User: An arginine stands beside a hydrophobic patch on this target, a bacterial protein with a cis-CaaD-like tautomerase domain. How does my 65-residue minibinder meet that site?

Target sequence: MPLWKVYHPENAFTDDDKTAIAQHITALYTSVLPPFYVGVIFEAVPKHAFYIGGKQTDTFVRLSVDHIAKQLKDEEKKQQFLAVVARILAPYVADRGLRWEIHIDETPFDLWTIQGLRPPVPGTPESEKWRKEDKPSAY

Starting binder: SNFDKALNFLAVLIFTDDDADIQRAADTHKEQMRPIDTQDLDDLIEGAANGSVEAVNRVFKLIMQ

The predicted pose of the binder on its target:
Amino acid sequence: MPLWKVYHPENAFTDDDKTAIAQHITALYTSVLPPFYVGVIFEAVPKHAFYIGGKQTDTFVRLSVDHIAKQLKDEEKKQQFLAVVARILAPYVADRGLRWEIHIDETPFDLWTIQGLRPPVPGTPESEKWRKEDKPSAY
Amino acid sequence: SNFDKALNFLAVLIFTDDDADIQRAADTHKEQMRPIDTQDLDDLIEGAANGSVEAVNRVFKLIMQ
């Protein structure tokens, strides 16, 4: 359900960095979603293919996030989420002198399947079963 | 880690509006963190309502003690 695409300079992150970032991102959701809903993809981008302000860069990290089914409607909740994101990412971007930008898209629940199965509506027994088992199952 | 435990708790505050769910999350995370009394939890909720950065920092301070 949350899909995080992390576009980064080729040498910005070690494998250990990527593991830590992905685990922290997953922890952000696992009190309300099963872990298998959370996807994190790292895309290393060469300098000649990465432009900010019309100029090539190898010091910028661009994050694109899609929230399916979990939407933030309160401005205060949005601010809190973005503050938590900044806390997760700071050791890997700002503290290392990398510039960064993130945006979150929100996608309707109705056009989403996992293993060809429609995820159950939150608050149902089927949704709780998927969460407890950390895997999809037919219902 | 305590950092990931803080993230789990903050997620409930961020994605949930239901006071009963918030209280259940506080009860669940008690064993994973140093104890948070009811006044500290109320202060966290009030701080979150008034400013997201301050509330985030307060949660990390309480959990990382």

Expert: Every structure and binding effect here is predicted by computation, not measured at the bench. From the binder's first helix, Phe3, Leu7, Leu10, Ile14 and Phe15 cover a surface that includes target His24, Val32, Phe81, Val84 and Ile88. From its fourth helix, Asn57 and Phe60 meet the target's arginine, Arg87. Each mutant is built on and compared with the template, meaning the best design so far.

User: What happens with Asp4→Thr and Ile14→Leu, both in the binder's first helix?

Expert: Predicted affinity falls sharply. In the template, Asp4 hydrogen-bonds to target His24 and rests on Ala27, while binder Ile14 lies against target Gln80 and Phe81. The mutant cannot be placed reliably, so its contacts are unknown.

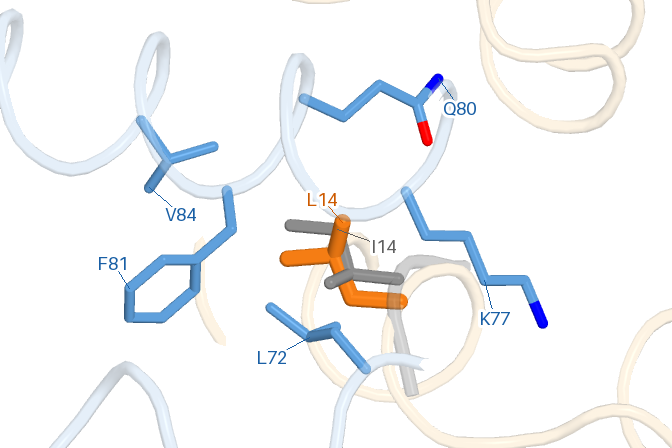
Ile14→Leu near target Gln80 and Phe81, with the old side chain gray, the new one orange and target residues blue. Throughout, dashed lines are the polar contacts of just the one model drawn; a bond that most other predictions lack is treated as absent in the text.

User: And Ile14→Leu alone?

Expert: This mutant is less likely to bind, by the model. Its position on the target is again uncertain. Leucine is the same size as isoleucine but branches farther from the backbone, so shape probably matters against target Gln80 and Phe81. The milder loss suggests that Thr4 adds harm in the double mutant.

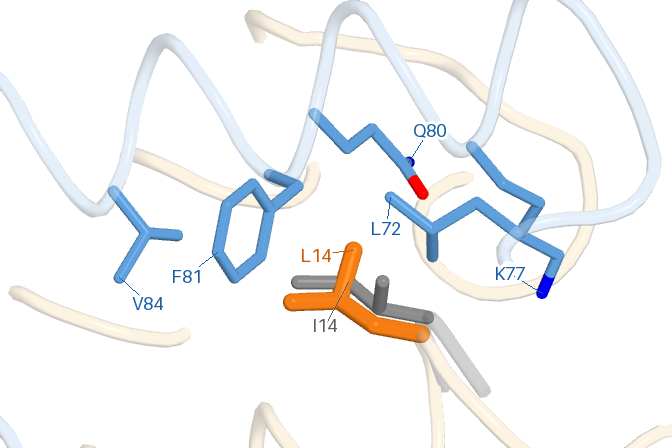
Ile14→Leu among target Leu72, Gln80, Phe81 and Val84.

User: What about Ala11→Ile in the first helix with Ala48→Ser in the third?

Expert: The pair is computed to be unfavorable. Ala11 grazes target Leu28, Ser31 and Val32, and binder Ala48 has a backbone hydrogen bond to target Gln80. Larger side chains may crowd these spots, but there is no dependable model of the bound mutant to confirm it.

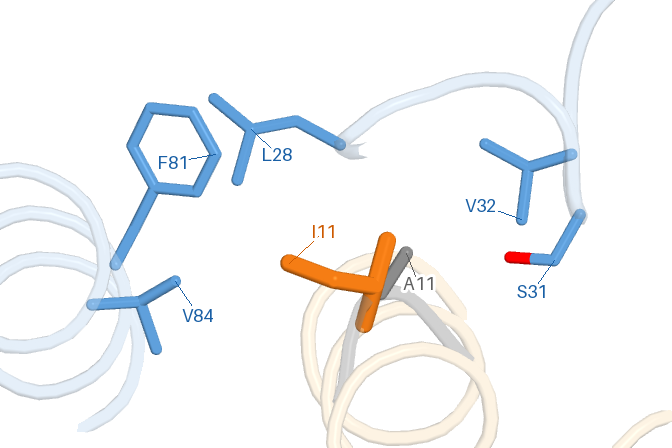
Ala11→Ile facing target Leu28, Ser31 and Val32.

User: Leu13→His with Val53→Leu?

Expert: Together they are predicted to weaken binding. Leu13, in the first helix, makes a backbone hydrogen bond to target Lys77, and binder Val53, in the fourth, sits against target Ala83. With no trustworthy placement for the mutant, the cause stays open.

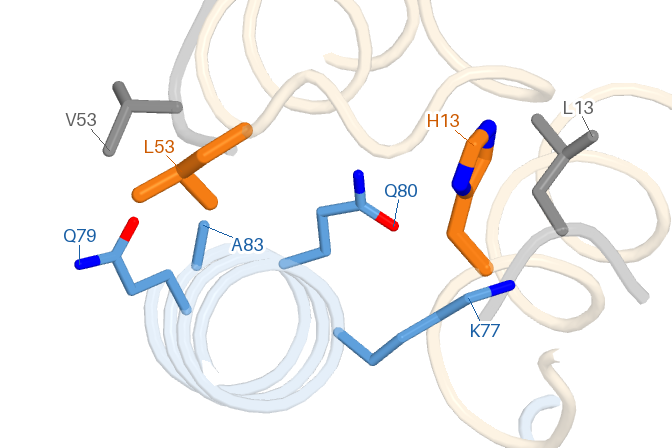
Val53→Leu and Leu13→His laid onto the template's pose, near target Lys77, Gln80 and Ala83.

User: How do Ala11→Val and Ala48→Thr fare?

Expert: The mutant is inferior by the score, so the starting design remains the template. Its bound arrangement is unresolved. Both alanines become branched residues that are bulkier and less suited to helices, which could hurt near either target Ser31 or target Gln80.

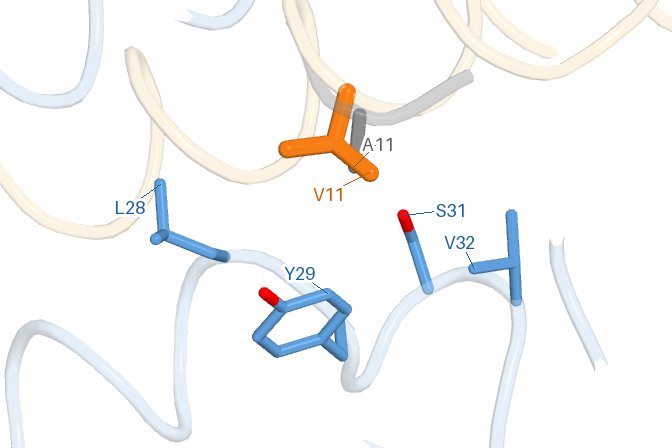
Ala11→Val beside target Leu28, Tyr29, Ser31 and Val32.

User: What of Ala11→Gly with Lys61→Asp?

Expert: Predicted affinity rises, and this mutant becomes the template. Gly11 only brushes the same target residues as alanine. In the fourth helix, Lys61 has no lasting partner, whereas Asp61 forms a salt bridge with target Arg87. Binder Leu7 also gains target Leu28, binder Ile14 gains target Val84, and binder Ala49 adds a backbone hydrogen bond to target Lys77, though binder Phe3 leaves the arginine. Complementary charge and a closer approach of the first helix are both plausible causes, and neither is isolated.

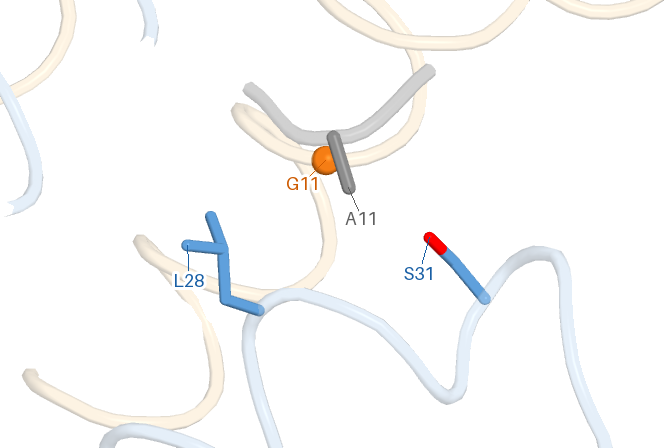
Ala11→Gly next to target Leu28 and Ser31.

User: Thr16→Ser, in the loop after the first helix?

Expert: Predicted binding is essentially unchanged, and the template keeps threonine. Thr16 only skims target Val32, and serine has no consistent contact, so the missing methyl group seems to matter little.

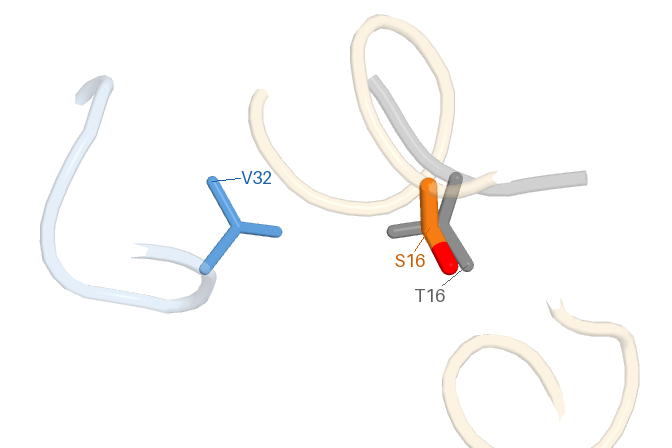
Thr16→Ser near target Val32.

User: What do Asp4→Gln and Val53→Gln do?

Expert: They are computed to be unfavorable. Gln4 still rests on target Ala27 but loses the hydrogen bond to target His24. Binder Val53 lies against target Gln79 and Gln80 in this template, whereas glutamine hardly reaches target Ala83. Backbone hydrogen bonds from binder Ala48 and Ala49 also disappear. Either substitution could be responsible.

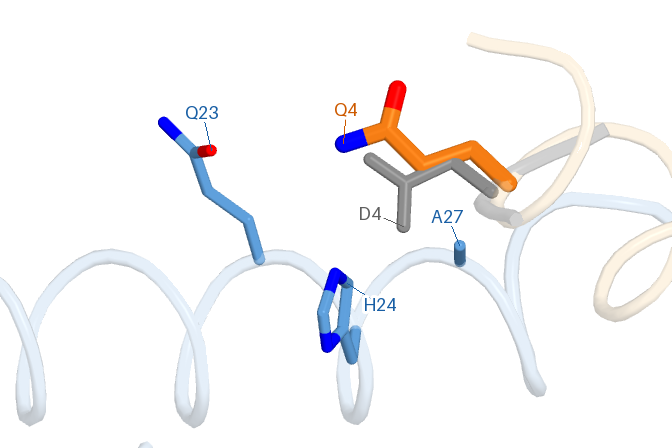
Asp4→Gln with target Gln23, His24 and Ala27.

User: Asn8→Ala together with Ile14→Leu?

Expert: Predicted affinity falls. Asn8, in the first helix, hydrogen-bonds to target Thr30 and the backbone of target Ala27. Alanine can do neither and keeps only the backbone bond to target Ser31. Binder Leu14 holds target Gln80 and Phe81, but both it and binder Leu10 lose target Val84, which fits a preference for isoleucine's shape.

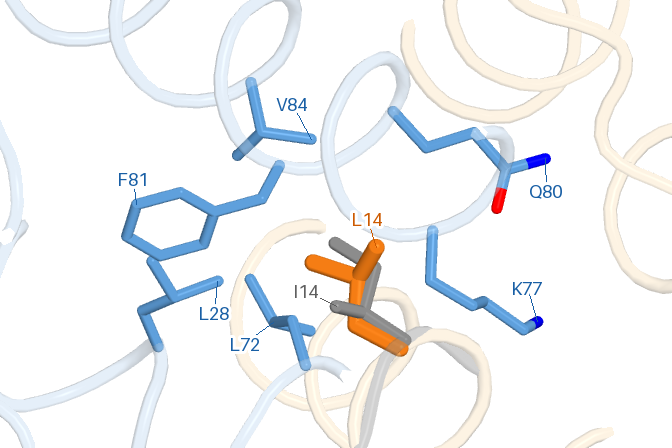
Ile14→Leu with target Leu28, Gln80, Phe81 and Val84.

User: How about Val12→Arg, in the first helix?

Expert: It is predicted to weaken binding. Valine only grazes target Ser31, while arginine lies against it and adds a backbone hydrogen bond. However, binder Leu7, Ile14 and Ala49 lose their contacts with target Leu28, Val84 and Lys77, respectively. A gain at the edge may come at the cost of how the helix sits.

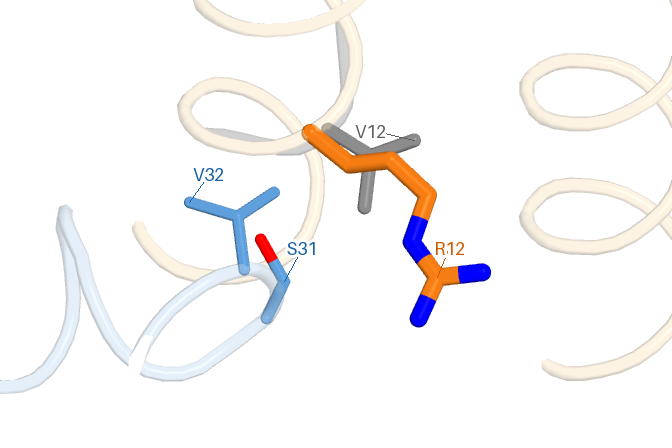
Val12→Arg beside target Ser31 and Val32.

User: And Ile14→Leu with Val53→Pro?

Expert: By the model, this mutant is less likely to bind. Binder positions 10 and 14 again let go of target Val84. Pro53 trades packing against target Gln79 and Gln80 for a faint touch on Ala83, so both helices appear to lose some fit.

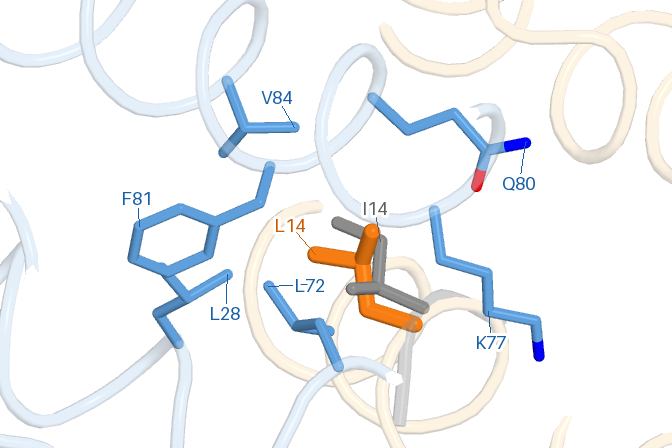
Ile14→Leu amid target Leu72, Lys77, Phe81 and Val84.

User: What happens with Phe3→Leu and Asp37→Leu?

Expert: The mutant is superior by the score, and both substitutions enter the template. Leu3 keeps phenylalanine's contact with target His24 but not with Ile88. Binder position 37, in a loop, has no stable target contact either way. In the fourth helix, Val56 and Phe60 gain target Val84, and binder Asn57 gains a hydrogen bond to target Arg87, while binder Ile14 and Ala49 lose their links to target Val84 and Lys77. A smaller residue at position 3 might let the fourth helix settle, but Leu37 could also act through the fold.

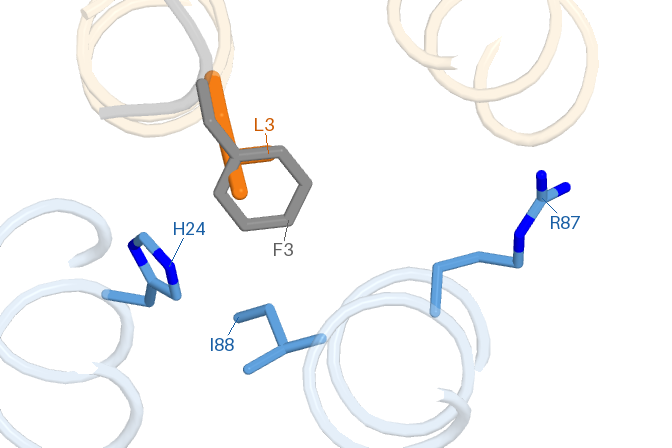
Phe3→Leu near target His24, Arg87 and Ile88.

User: Leu3→Ser with Gly51→Tyr?

Expert: Predicted affinity falls steeply. Tyr51, in the loop before the fourth helix, gains packing and a backbone hydrogen bond at target Gln80, but binder Ser52 and Val53 lose their hold on that residue. Ser3 scarcely reaches target His24, and binder Asp4 loses its hydrogen bond there. The damage could come from either end.

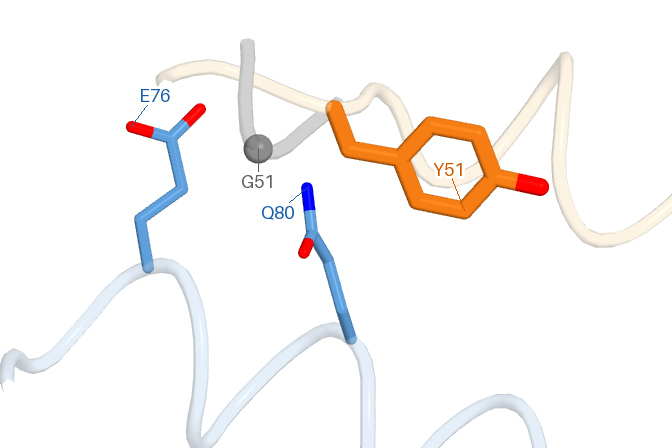
Gly51→Tyr by target Glu76 and Gln80.

User: What about Asn57→Asp, in the fourth helix?

Expert: It is computed to be unfavorable. The side-chain hydrogen bond to target Arg87 becomes a salt bridge, and the backbone bond stays, so the contacts do not explain the loss. Binder Asp61 already pairs with this arginine, and another negative charge one turn away may bring repulsion or cost more to strip of water.

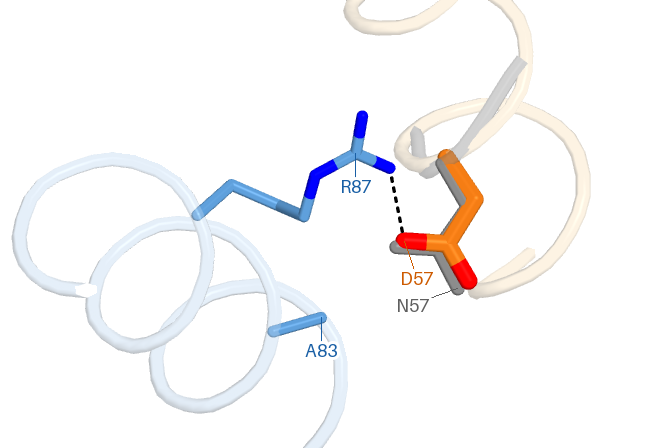
Asn57→Asp with target Ala83 and Arg87.

User: Phe60→Tyr, on the same helix?

Expert: This substitution is predicted to weaken binding. Phe60 lies against target Val84 and Arg87. Tyrosine keeps the arginine, hydrogen-bonds to its backbone and reaches target Ile88, but leaves Val84. Accommodating the hydroxyl may draw the ring off a more useful hydrophobic contact.

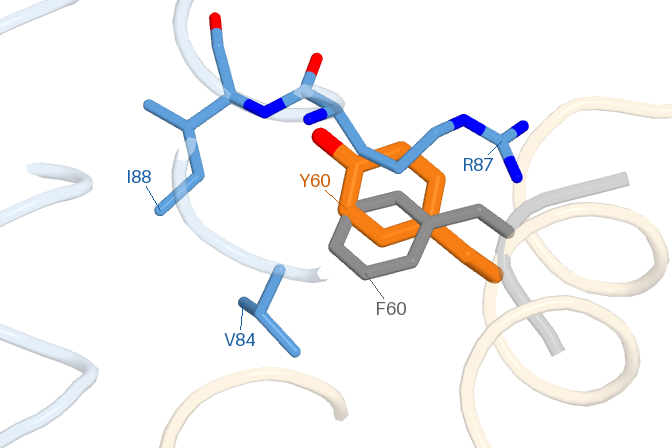
Phe60→Tyr among target Val84, Arg87 and Ile88.

User: And Leu3→Gln alone?

Expert: The mutant is far less likely to bind, by the model. Glutamine makes only glancing contact with target His24, and binder Asp4 loses its hydrogen bond there, as in the Ser3 mutant. Binder Phe60 also slips off target Val84. A hydrophobic side chain at position 3 probably steadies this end of the interface and supports the neighboring polar bond.

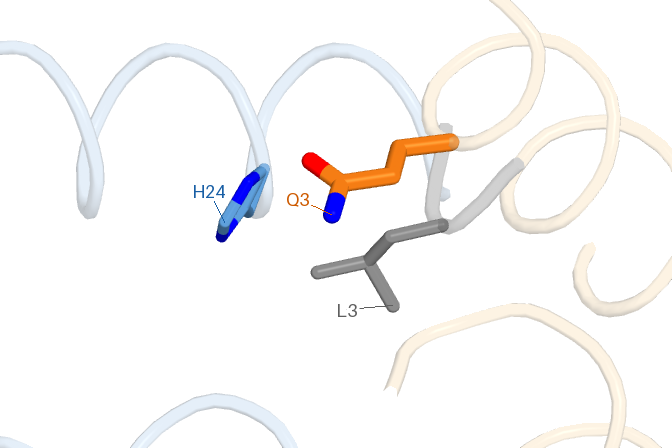
Leu3→Gln next to target His24.

User: How do Asn8→Phe and Val53→Gln fare?

Expert: They are computed to be strongly unfavorable. Phe8 leans on target Thr30 and Ser31 but makes none of asparagine's hydrogen bonds. Binder Gln53 bonds to the backbone of target Gln80 in place of valine's packing. Each substitution seems to bring unsuitable chemistry, though their shares cannot be separated.

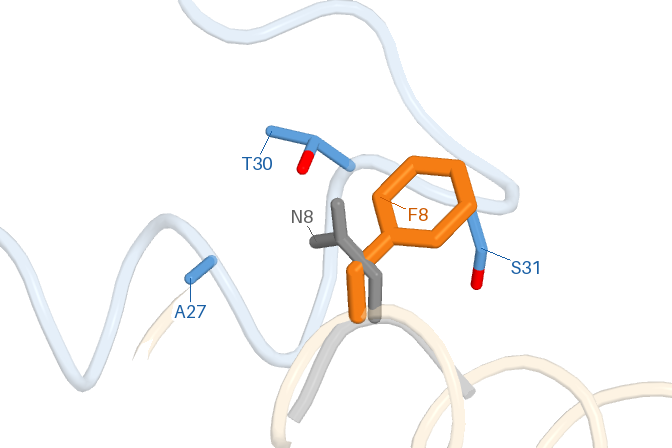
Asn8→Phe facing target Ala27, Thr30 and Ser31.

User: What does Leu44→Ala do, in the third helix?

Expert: Predicted affinity rises greatly, and the mutant becomes the template. Neither residue has a persistent target contact. Elsewhere, binder Gly51 gains a backbone hydrogen bond to target Gln80, while binder Asn8 loses target Thr30 and binder Val56 loses target Val84. These shifts do not account for so large an effect. Perhaps the smaller side chain lets the binder's helices repack.

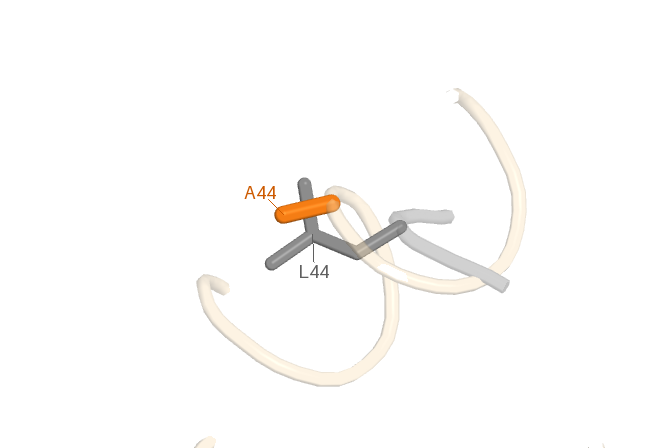
Leu44→Ala, with no target residue close enough to be drawn.

User: Ala48→Leu with Val53→Ala?

Expert: This mutant is far inferior by the score. Leu48 keeps the backbone hydrogen bond to target Gln80, but binder Ala53 only skims target Gln79 and Ala83, and binder Gly51 and Ser52 lose their backbone bonds to target Gln80. Added bulk at 48, lost bulk at 53, or both may displace the loop between them.

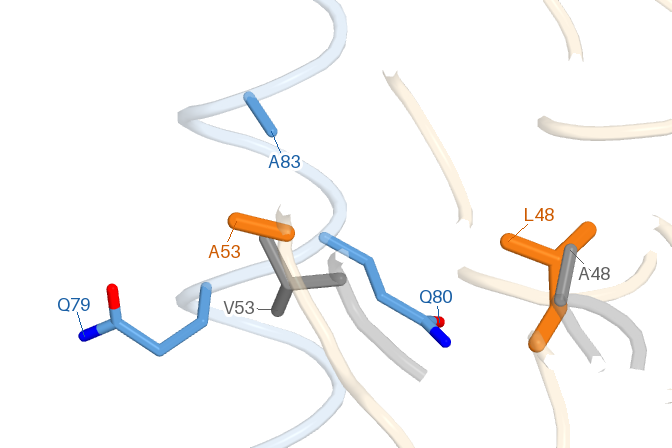
Val53→Ala and Ala48→Leu near target Gln79, Gln80 and Ala83.

User: Which design comes out best overall?

Expert: It is the template carrying Phe3→Leu, Ala11→Gly, Asp37→Leu, Leu44→Ala and Lys61→Asp. By the model, it is far more likely to bind than the start, and its interface is predicted with confidence.

Final binder: SNLDKALNFLGVLIFTDDDADIQRAADTHKEQMRPILTQDLDDAIEGAANGSVEAVNRVFDLIMQ

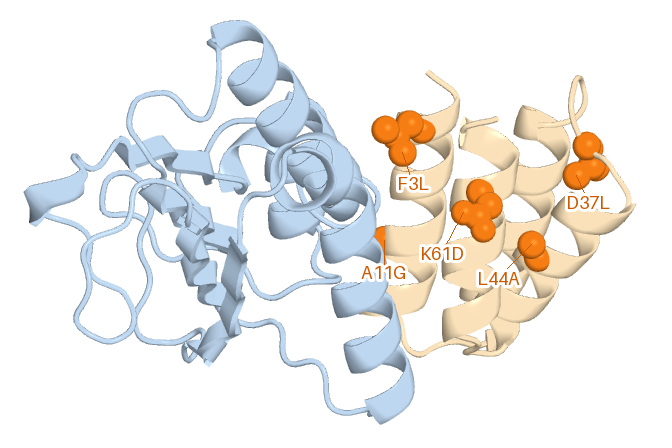
The whole final complex, with the target pale blue, the binder pale orange and side chains that differ from the start as orange spheres.

User: So what does this target want from a binder?

Expert: The predictions favor a hydrophobic face on the first helix: Leu3 on target His24, Leu7 on target Leu28 and Ile88, Leu10 on target Val84, and Ile14 on target Leu72, Gln80 and Phe81. Binder Phe15, never varied here, sits among target Tyr29, Val32, His67 and Phe81. Along the edge they favor short hydrogen-bonding side chains, with Asp4 at target His24 and Asn8 at the backbone of target Ala27.

Target Gln80 is best met by backbone hydrogen bonds from binder positions 48, 51 and 52, with Val53 packed alongside. Target Arg87 is best met by the binder's neutral Asn57, aromatic Phe60 and acidic Asp61, although Asp61 is only assessed together with Gly11. Away from the interface, alanine is strongly favored over leucine at binder position 44.

The predictions argue against a polar residue at binder position 3, arginine at 12, leucine at 14, aspartate at 57 and tyrosine at 60. From paired substitutions only, they also discourage enlarging positions 11 and 48 or replacing Asp4, Asn8 and Val53. They generally favor keeping the existing fit over adding a polar bond that disturbs it.